# Reading a nanobody interface on archaeal ribosomal protein eL33

The target, large ribosomal subunit protein eL33 from Archaea (possibly one domain of it): MNKLELIGKKGIIANYRRGRHTVHPKHCILVFSGITTRKDANKLIGRTVVWYSSSGKELKGKISRAHGNSGAVRAHFKKKGVPGQALGQKITIIK

The starting nanobody, which serves as the first baseline: QVQLQESGGGLVQAGGSLRLSCAASGNLSNVLLEGWYRQAPGKERELVAGIFPGGEIDYADSVKGRFTISRDNAKNTVYLQMNSLKPEDTAVYYCAVFRLLDPATGEFRVYWGQGTQVTVSS

Predicted structure:
Amino acid sequence: MNKLELIGKKGIIANYRRGRHTVHPKHCILVFSGITTRKDANKLIGRTVVWYSSSGKELKGKISRAHGNSGAVRAHFKKKGVPGQALGQKITIIK
Amino acid sequence: QVQLQESGGGLVQAGGSLRLSCAASGNLSNVLLEGWYRQAPGKERELVAGIFPGGEIDYADSVKGRFTISRDNAKNTVYLQMNSLKPEDTAVYYCAVFRLLDPATGEFRVYWGQGTQVTVSS
Repeated sequence: MNKLELIGKKGIIANYRRGRHTVHPKHCILVFSGITTRKDANKLIGRTVVWYSSSGKELKGKISRAHGNSGAVRAHFKKKGVPGQALGQKITIIK
Repeated sequence: QVQLQESGGGLVQAGGSLRLSCAASGNLSNVLLEGWYRQAPGKERELVAGIFPGGEIDYADSVKGRFTISRDNAKNTVYLQMNSLKPEDTAVYYCAVFRLLDPATGEFRVYWGQGTQVTVSS
């Protein structure tokens, strides 16, 4: 899977990452329909993803590492992070 | 804890059509997405089509315009309508459910069916 094949790939925002006593809304777990192994998840590191709000606002994030062995990844998002309404919604790789 | 049963595979001539069904049962809470995958002999399993909660769909480029994924929520069944079949579509087809097991850690699991053979003769 090369960089061009990844653009447009669709996934879902599974949840926030959590600390002991806090929720980190900038840090999320993502799952992509075509990525089901850690080997393939590692190929996503460094990619930029976007979530669009219902009003069309963009929120961008960057995939930082694989999460677990079943293809999930961790991503860091800009601004105030992912709002609660975005959990369970689509995410797209844009570069 | 999720059971998936595919059906509808078989032998068909090139240009023909088949409709695959995937009936899901068991604990279906927190499903993140559902999809069809295929594996030809000697090749890795690949995405064919995925369907997200809310209805958005992701097709592999090789099947766009020929295959249609759909879902019957009342029956917990996902379908794959395959038209204009080609010999290169020959594979075992698997349905899959991605389910969030632990919201706090983000742990999820992919549950797979047993597969159904699709063979497209030239």

Nothing here comes from a laboratory: the structures are computed, and each effect is called from how favorably a structure prediction model rates the interface. The baseline is always the best design so far, and residues are numbered sequentially along each chain.

## CDR2 and the tip of CDR3

Position 52 of the binder lies in CDR2, the second binding loop. Compared with the baseline, does the F52Y candidate improve predicted binding to the target? No, predicted binding declines, and the baseline stays. In the baseline, Phe52 rests against the target's Lys10 and Gly11. With Tyr52 the model no longer settles on a reliable placement, so there are no new contacts to read. The two side chains differ only by a hydroxyl group, and a likely reason is that this added polarity is unwelcome in a contact that the plain ring already fills.

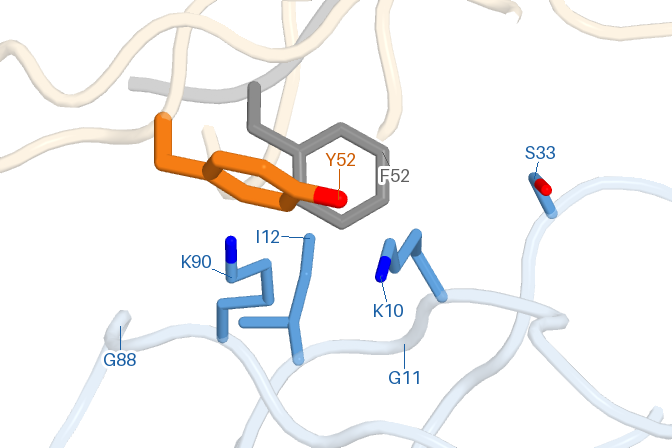
Close-up of F52Y, with the old side chain in gray, the new one in orange and the target's Lys10, Gly11, Ile12, Ser33, Gly88 and Lys90 in blue. Throughout, dashed lines are the polar contacts of just the one model drawn; the text goes by what most predictions agree on, which may be fewer bonds.

Now move to CDR3, the long third loop, where position 103 holds a proline. Up, down or flat: where does predicted binding go after P103L? Down, so Pro103 is kept. In the baseline, this residue's backbone hydrogen-bonds to the target's Asn15. In the Leu103 candidate the binder's position becomes uncertain, and that bond cannot be counted on. Proline is the stiffest of the amino acids, so leucine perhaps lets the loop wander from the shape that presents its backbone to Asn15.

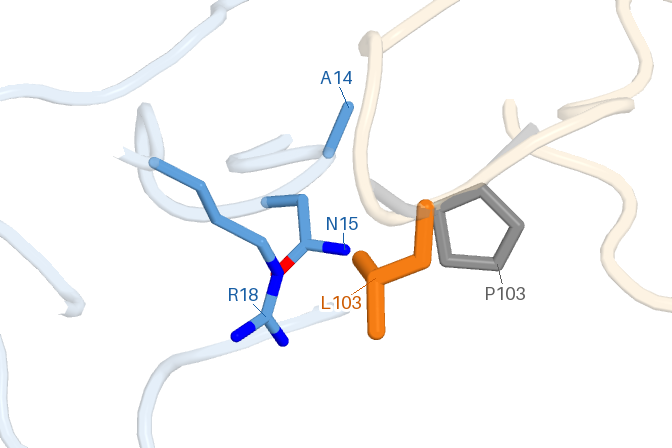
Close-up of P103L, with the variant laid onto the baseline's pose and the target's Ala14, Asn15 and Arg18 drawn.

Back at position 52, the next candidate swaps the ring for a branched, greasy chain. Does F52L weaken or strengthen the modelled association with the target? It weakens it, and Phe52 remains. The contact at stake is again the one with the target's Lys10 and Gly11, and again the model offers no dependable pose in its place. Leucine is as water-shy as phenylalanine but smaller and not aromatic, which suggests that greasiness alone is not enough here and that the flat ring itself matters.

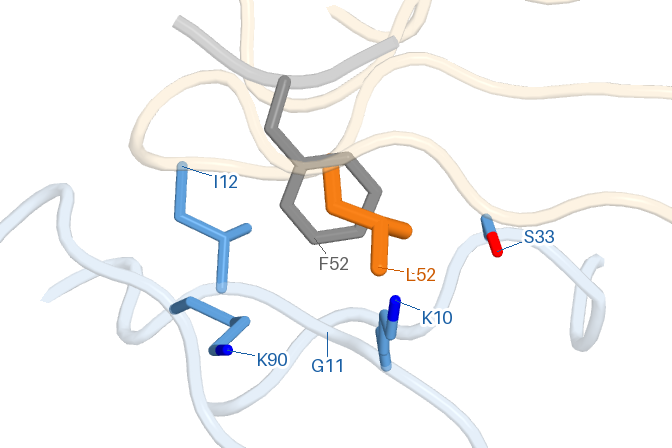
Close-up of F52L, with the variant laid onto the baseline's pose and the target's Lys10, Gly11, Ile12, Ser33 and Lys90 drawn.

## CDR3 and CDR1

Position 108 sits late in CDR3. In the computational model, does F108S tighten or loosen the complex? It loosens the complex, and the baseline is unchanged. Phe108 starts out lying against the target's Val31, Ser70, Gly71 and Ala72. Once serine replaces it, the model cannot place the binder with confidence. Serine is small and polar, so it probably gives up the greasy contact that phenylalanine makes with Val31 and Ala72.

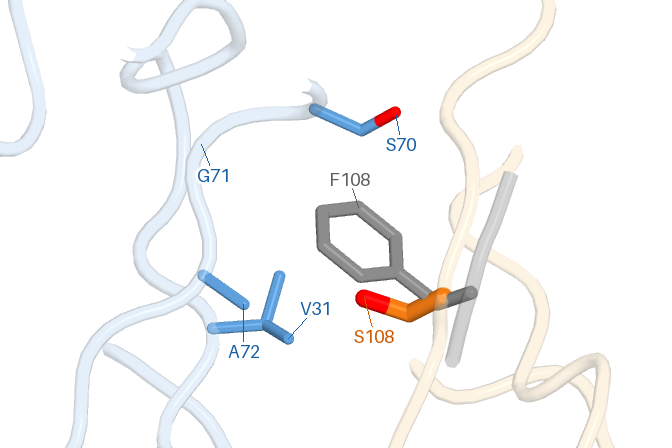
Close-up of F108S, with the target's Val31, Ser70, Gly71 and Ala72 drawn.

Position 32 belongs to CDR1, the first loop. If we are deciding which designs to keep, should the L32E candidate be expected to bind worse than the baseline? Yes, worse is the prediction, and Leu32 stays. In the baseline, Leu32 nestles among the target's Ile12, Ala14 and Val31, all of them greasy. With Glu32 there is no trustworthy pose to inspect. A charged side chain pays a price for leaving water, and nothing in that trio offers it a partner, which is a reasonable explanation for the loss.

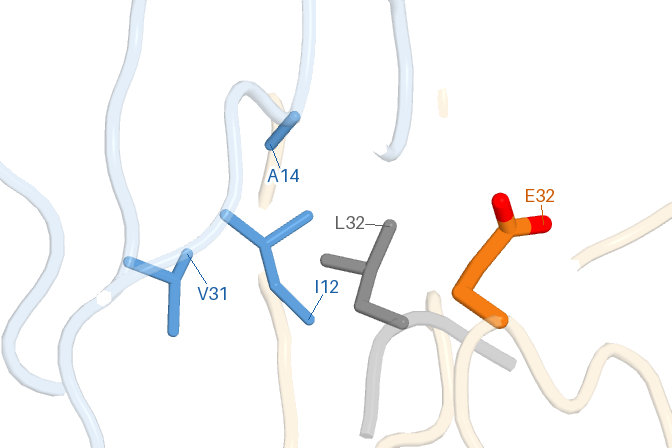
Close-up of L32E, with the target's Ile12, Ala14 and Val31 drawn.

One residue along, still in CDR1, a leucine gives way to a larger aromatic. Set against the baseline, does L33Y bring better predicted binding? No, the prediction is for poorer binding, so Leu33 is retained. Leu33 touches the target's Ser33, a neighbor that happens to share its number. The Tyr33 candidate leaves the model unsure where the binder sits. Tyrosine is bulkier than leucine, and the extra size may be hard to accommodate at this spot.

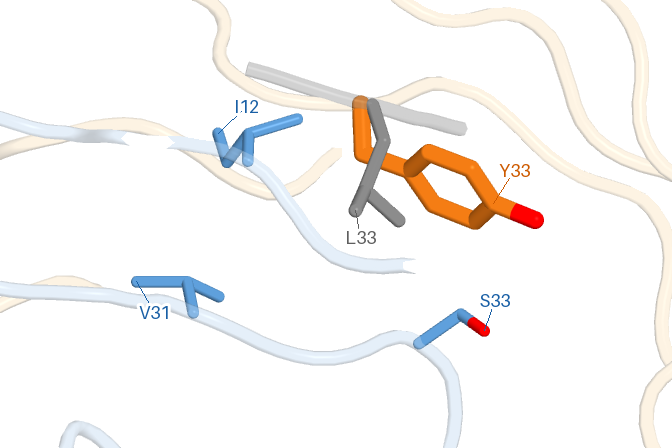
Close-up of L33Y, with the target's Ile12, Val31 and Ser33 drawn.

Leu100, in CDR3, invites a gentler change, to a side chain with the same atoms arranged differently. Is predicted binding up, down or flat after L100I? Down, and the baseline holds. This one is puzzling. Leu100 makes only light contact with the target's Ala14, and isoleucine matches it in size and greasiness, yet the model loses its confident placement of the binder. The contacts do not explain the result.

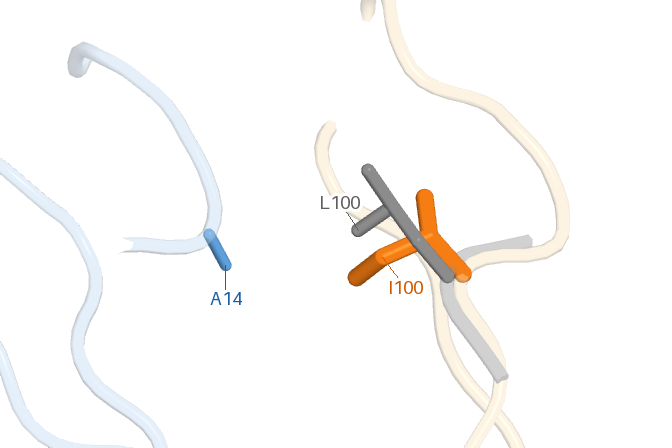
Close-up of L100I, with the variant laid onto the baseline's pose and the target's Ala14 drawn.

## The charged stretch of CDR2

Position 56 in CDR2 carries a glutamate, and the next change shortens it by one carbon while keeping its charge. Does E56D weaken or strengthen the predicted association? It strengthens it, and E56D joins the baseline. The contacts alone would not have foretold this. Glu56 touches the target's Lys10 and Lys90 and forms salt bridges with both, whereas Asp56 is seen only against Lys90. Elsewhere, the binder's Tyr37 now also rests on the target's Ser33, while its Glu44 comes near the target's Asp40, a pairing of like charges that should not help. The negative charge beside Lys90 is preserved, but why the shorter acid does better remains open.

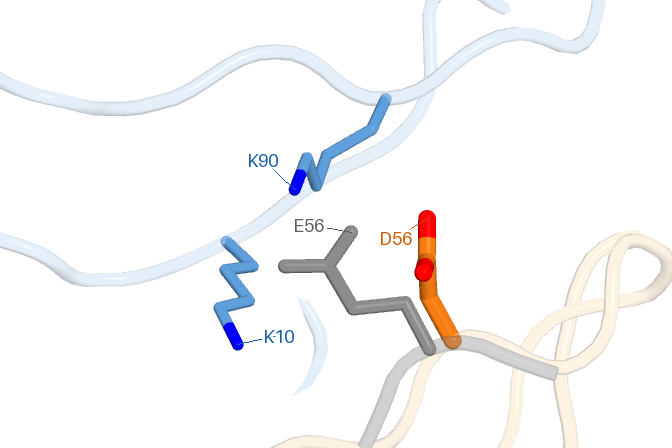
Close-up of E56D, with the target's Lys10 and Lys90 drawn.

Two positions earlier, Gly54 has no side chain and no steady contact with the target. Does the modelled complex tighten or loosen with G54K? It tightens, and the baseline now carries E56D + G54K. Lys54 lightly touches the target's Gly88 and Gln89. A long side chain can reach where glycine has nothing to offer, and this modest new contact is the likeliest source of the gain, though it looks slender for the job.

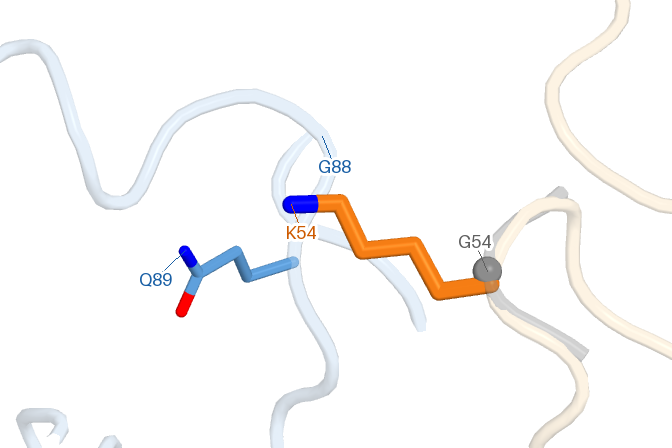
Close-up of G54K, with the target's Gly88 and Gln89 drawn.

Position 56, now an aspartate, comes up again, this time with a neutral replacement. Would we expect the D56T candidate to bind worse than the baseline? Yes, worse by prediction, and Asp56 stays. In the current baseline, Asp56 lies against the target's Lys90 and forms a salt bridge with it. Thr56 merely grazes Lys10 and Lys90. Threonine has no charge, so it cannot make a salt bridge, and losing that attraction plausibly accounts for the decline.

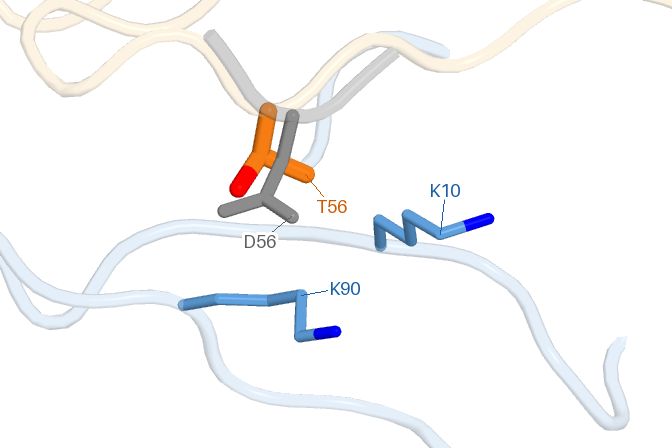
Close-up of D56T, with the target's Lys10 and Lys90 drawn.

## Along CDR3

Position 100 returns with a smaller, more polar side chain. Measured against the baseline, does L100T improve predicted binding? No, it comes out about level, and Leu100 is kept. The faint touch on the target's Ala14 disappears, and Thr100 settles on nothing lasting. A contact that light was probably contributing little. That still leaves the poor showing of isoleucine at the same position unexplained.

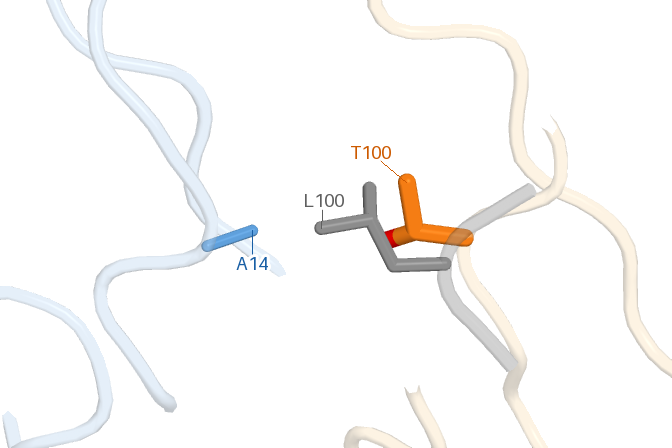
Close-up of L100T, with the target's Ala14 drawn.

Phe98 stands near the start of CDR3. After F98I, is predicted binding up, down or flat? Down, and by a large margin, so Phe98 remains. Phe98 leans on the target's Val31 and Thr36, and with Ile98 the model has no firm idea of how the partners meet. Isoleucine is greasy too, so lost greasiness is a poor explanation. Its side chain branches right beside the backbone, unlike phenylalanine's, and that difference in shape may be what the site resists.

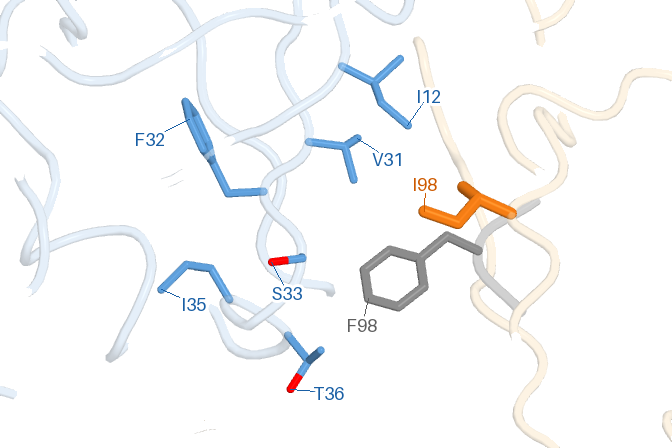
Close-up of F98I, with the target's Ile12, Val31, Phe32, Ser33, Ile35 and Thr36 drawn.

At position 108, where serine has been tried, the next candidate offers a side chain that is small but greasy. Does F108V weaken or strengthen the predicted association? It strengthens it greatly, and the baseline becomes E56D + G54K + F108V. Val108 keeps the contacts with the target's Val31 and Ala72, gives up those with Gly71 and the side-chain packing at Ser70, and gains a hydrogen bond from its own backbone to Ser70. Nearby, the backbone of the binder's Gly106 now bonds to the target's His67, while Leu32 loses its touch on Val31. A compact, greasy side chain may let the loop come in close without giving up the water-shy contact, which would also fit serine's failure.

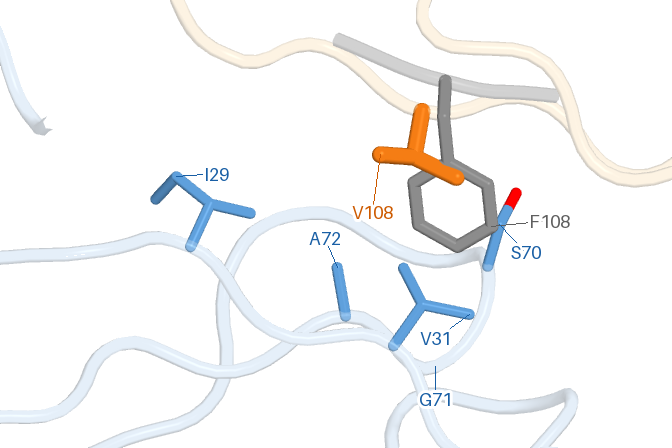
Close-up of F108V, with the target's Ile29, Val31, Ser70, Gly71 and Ala72 drawn.

## Across the three loops

Asp58, at the end of CDR2, is next, with a change that lengthens the acid by one carbon. Does D58E tighten or loosen the modelled complex? Neither: the prediction is essentially unchanged, and Asp58 stays. Both acids touch the target's Lys10, and the side chain of each hydrogen-bonds to that residue's backbone and to Ser33. Around them, Leu32 trades the target's Ile12 for Val31, and Phe98 picks up Ser33. With charge and main contacts intact, a level result makes sense.

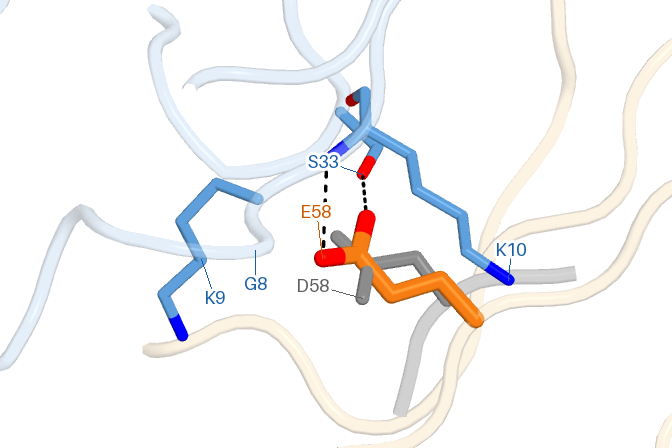
Close-up of D58E, with the target's Gly8, Lys9, Lys10 and Ser33 drawn.

CDR1 position 33 gets another aromatic, this time without a hydroxyl. Should we expect the L33F candidate to bind worse than the baseline? Yes, the model favors the baseline, so Leu33 holds its place. Here the pose can be read: Phe33 still touches the target's Ser33, but the binder's Asp58 loses its hydrogen bond to the backbone of Lys10. Tyrosine and phenylalanine share a bulky ring, so size is the simplest suspect for both declines.

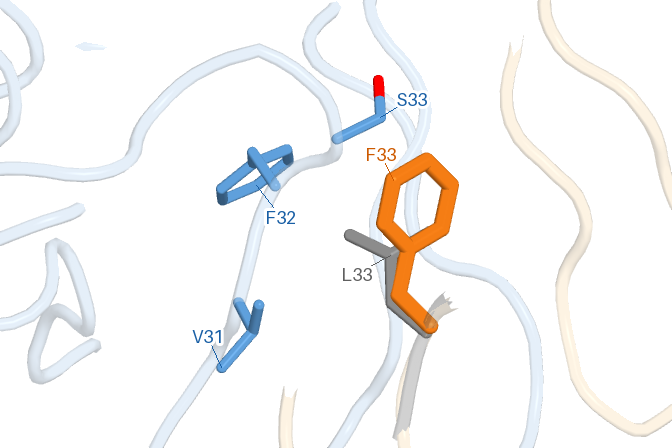
Close-up of L33F, with the target's Val31, Phe32 and Ser33 drawn.

Arg109, late in CDR3, is exchanged for the other long, positively charged residue. Does R109K improve predicted binding over the baseline? No, the two are on a par, and Arg109 is kept. Both side chains only brush the target's Ser70. Like charge and similar length, at a contact this light, probably leave little to tell them apart.

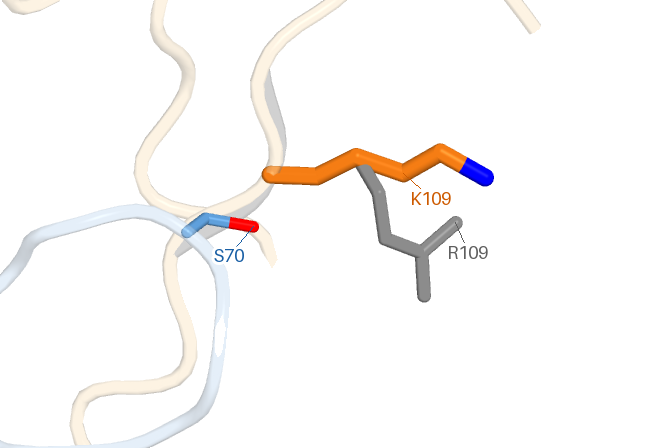
Close-up of R109K, with the target's Ser70 drawn.

Position 98 is tried once more, with a greasy chain that branches farther from the backbone than isoleucine's. Up, down or flat: what does the model predict after F98L? Flat, and Phe98 stays in the baseline. Leu98 keeps the target's Val31 but lets go of Thr36. Leu32 regains Val31, the side chain of Tyr37 shifts its hydrogen bond from the backbone of the target's Ser33 to that of Gly34, which it also touches, and Asp58 drops its bond to the backbone of Lys10. These gains and losses may roughly cancel.

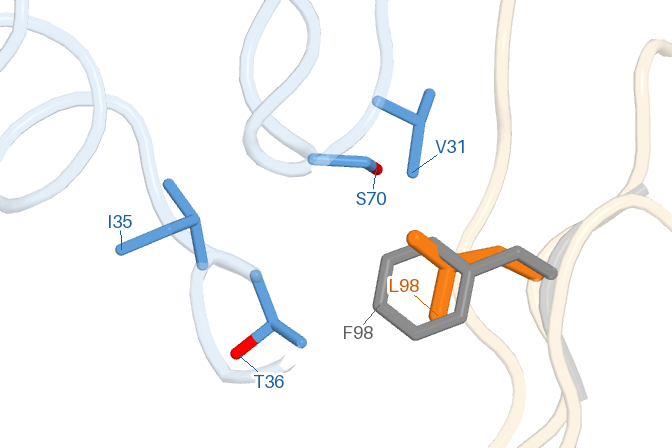
Close-up of F98L, with the target's Val31, Ile35, Thr36 and Ser70 drawn.

## The finished design

The best design is the starting nanobody with E56D + G54K + F108V, and its predicted binding is far better than the start's: QVQLQESGGGLVQAGGSLRLSCAASGNLSNVLLEGWYRQAPGKERELVAGIFPKGDIDYADSVKGRFTISRDNAKNTVYLQMNSLKPEDTAVYYCAVFRLLDPATGEVRVYWGQGTQVTVSS

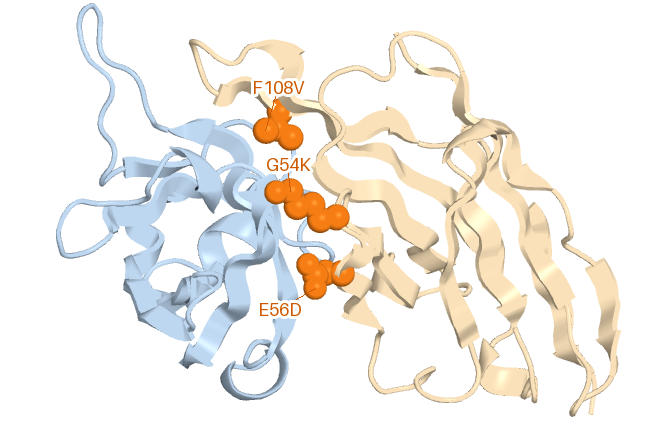
The whole final complex, with the target in pale blue, the binder in pale orange and the side chains that differ from the start as orange spheres.

## What this target wants from a binder

The predictions favor greasy side chains of the right size over the target's Ile12, Ala14 and Val31. Leucine suits position 32, and glutamate there does not. At 108, valine is far ahead of phenylalanine, and serine falls behind it. Position 98 accepts phenylalanine or leucine but not isoleucine, although isoleucine was tried before F108V was in place. Position 33, beside the target's Ser33, favors leucine over the larger aromatics.

Next to the target's Lys10 and Gly11, position 52 wants phenylalanine itself, since neither tyrosine nor leucine matches it. The nearby lysines call for acids: aspartate is best of the three residues tried at 56, and either acid serves at 58. Lysine at 54 beats glycine, but no other side chain tests what makes it work.

The backbone of CDR3 matters as well. In the final model, Pro103 bonds to the target's Asn15 and Arg18, Thr105 and Gly106 to His67, and Val108 to Ser70, so changes that might disturb the loop's shape, such as P103L, deserve caution. Positions 100 and 109 look more forgiving, with threonine and lysine level with the originals, yet isoleucine at 100 is a reminder that a light contact does not make every change safe.

What to avoid, then, is charge in the greasy patch, extra bulk at 33, and loss of the acid at 56. All of this is what a model prefers, and whether any of these nanobodies really binds remains unknown.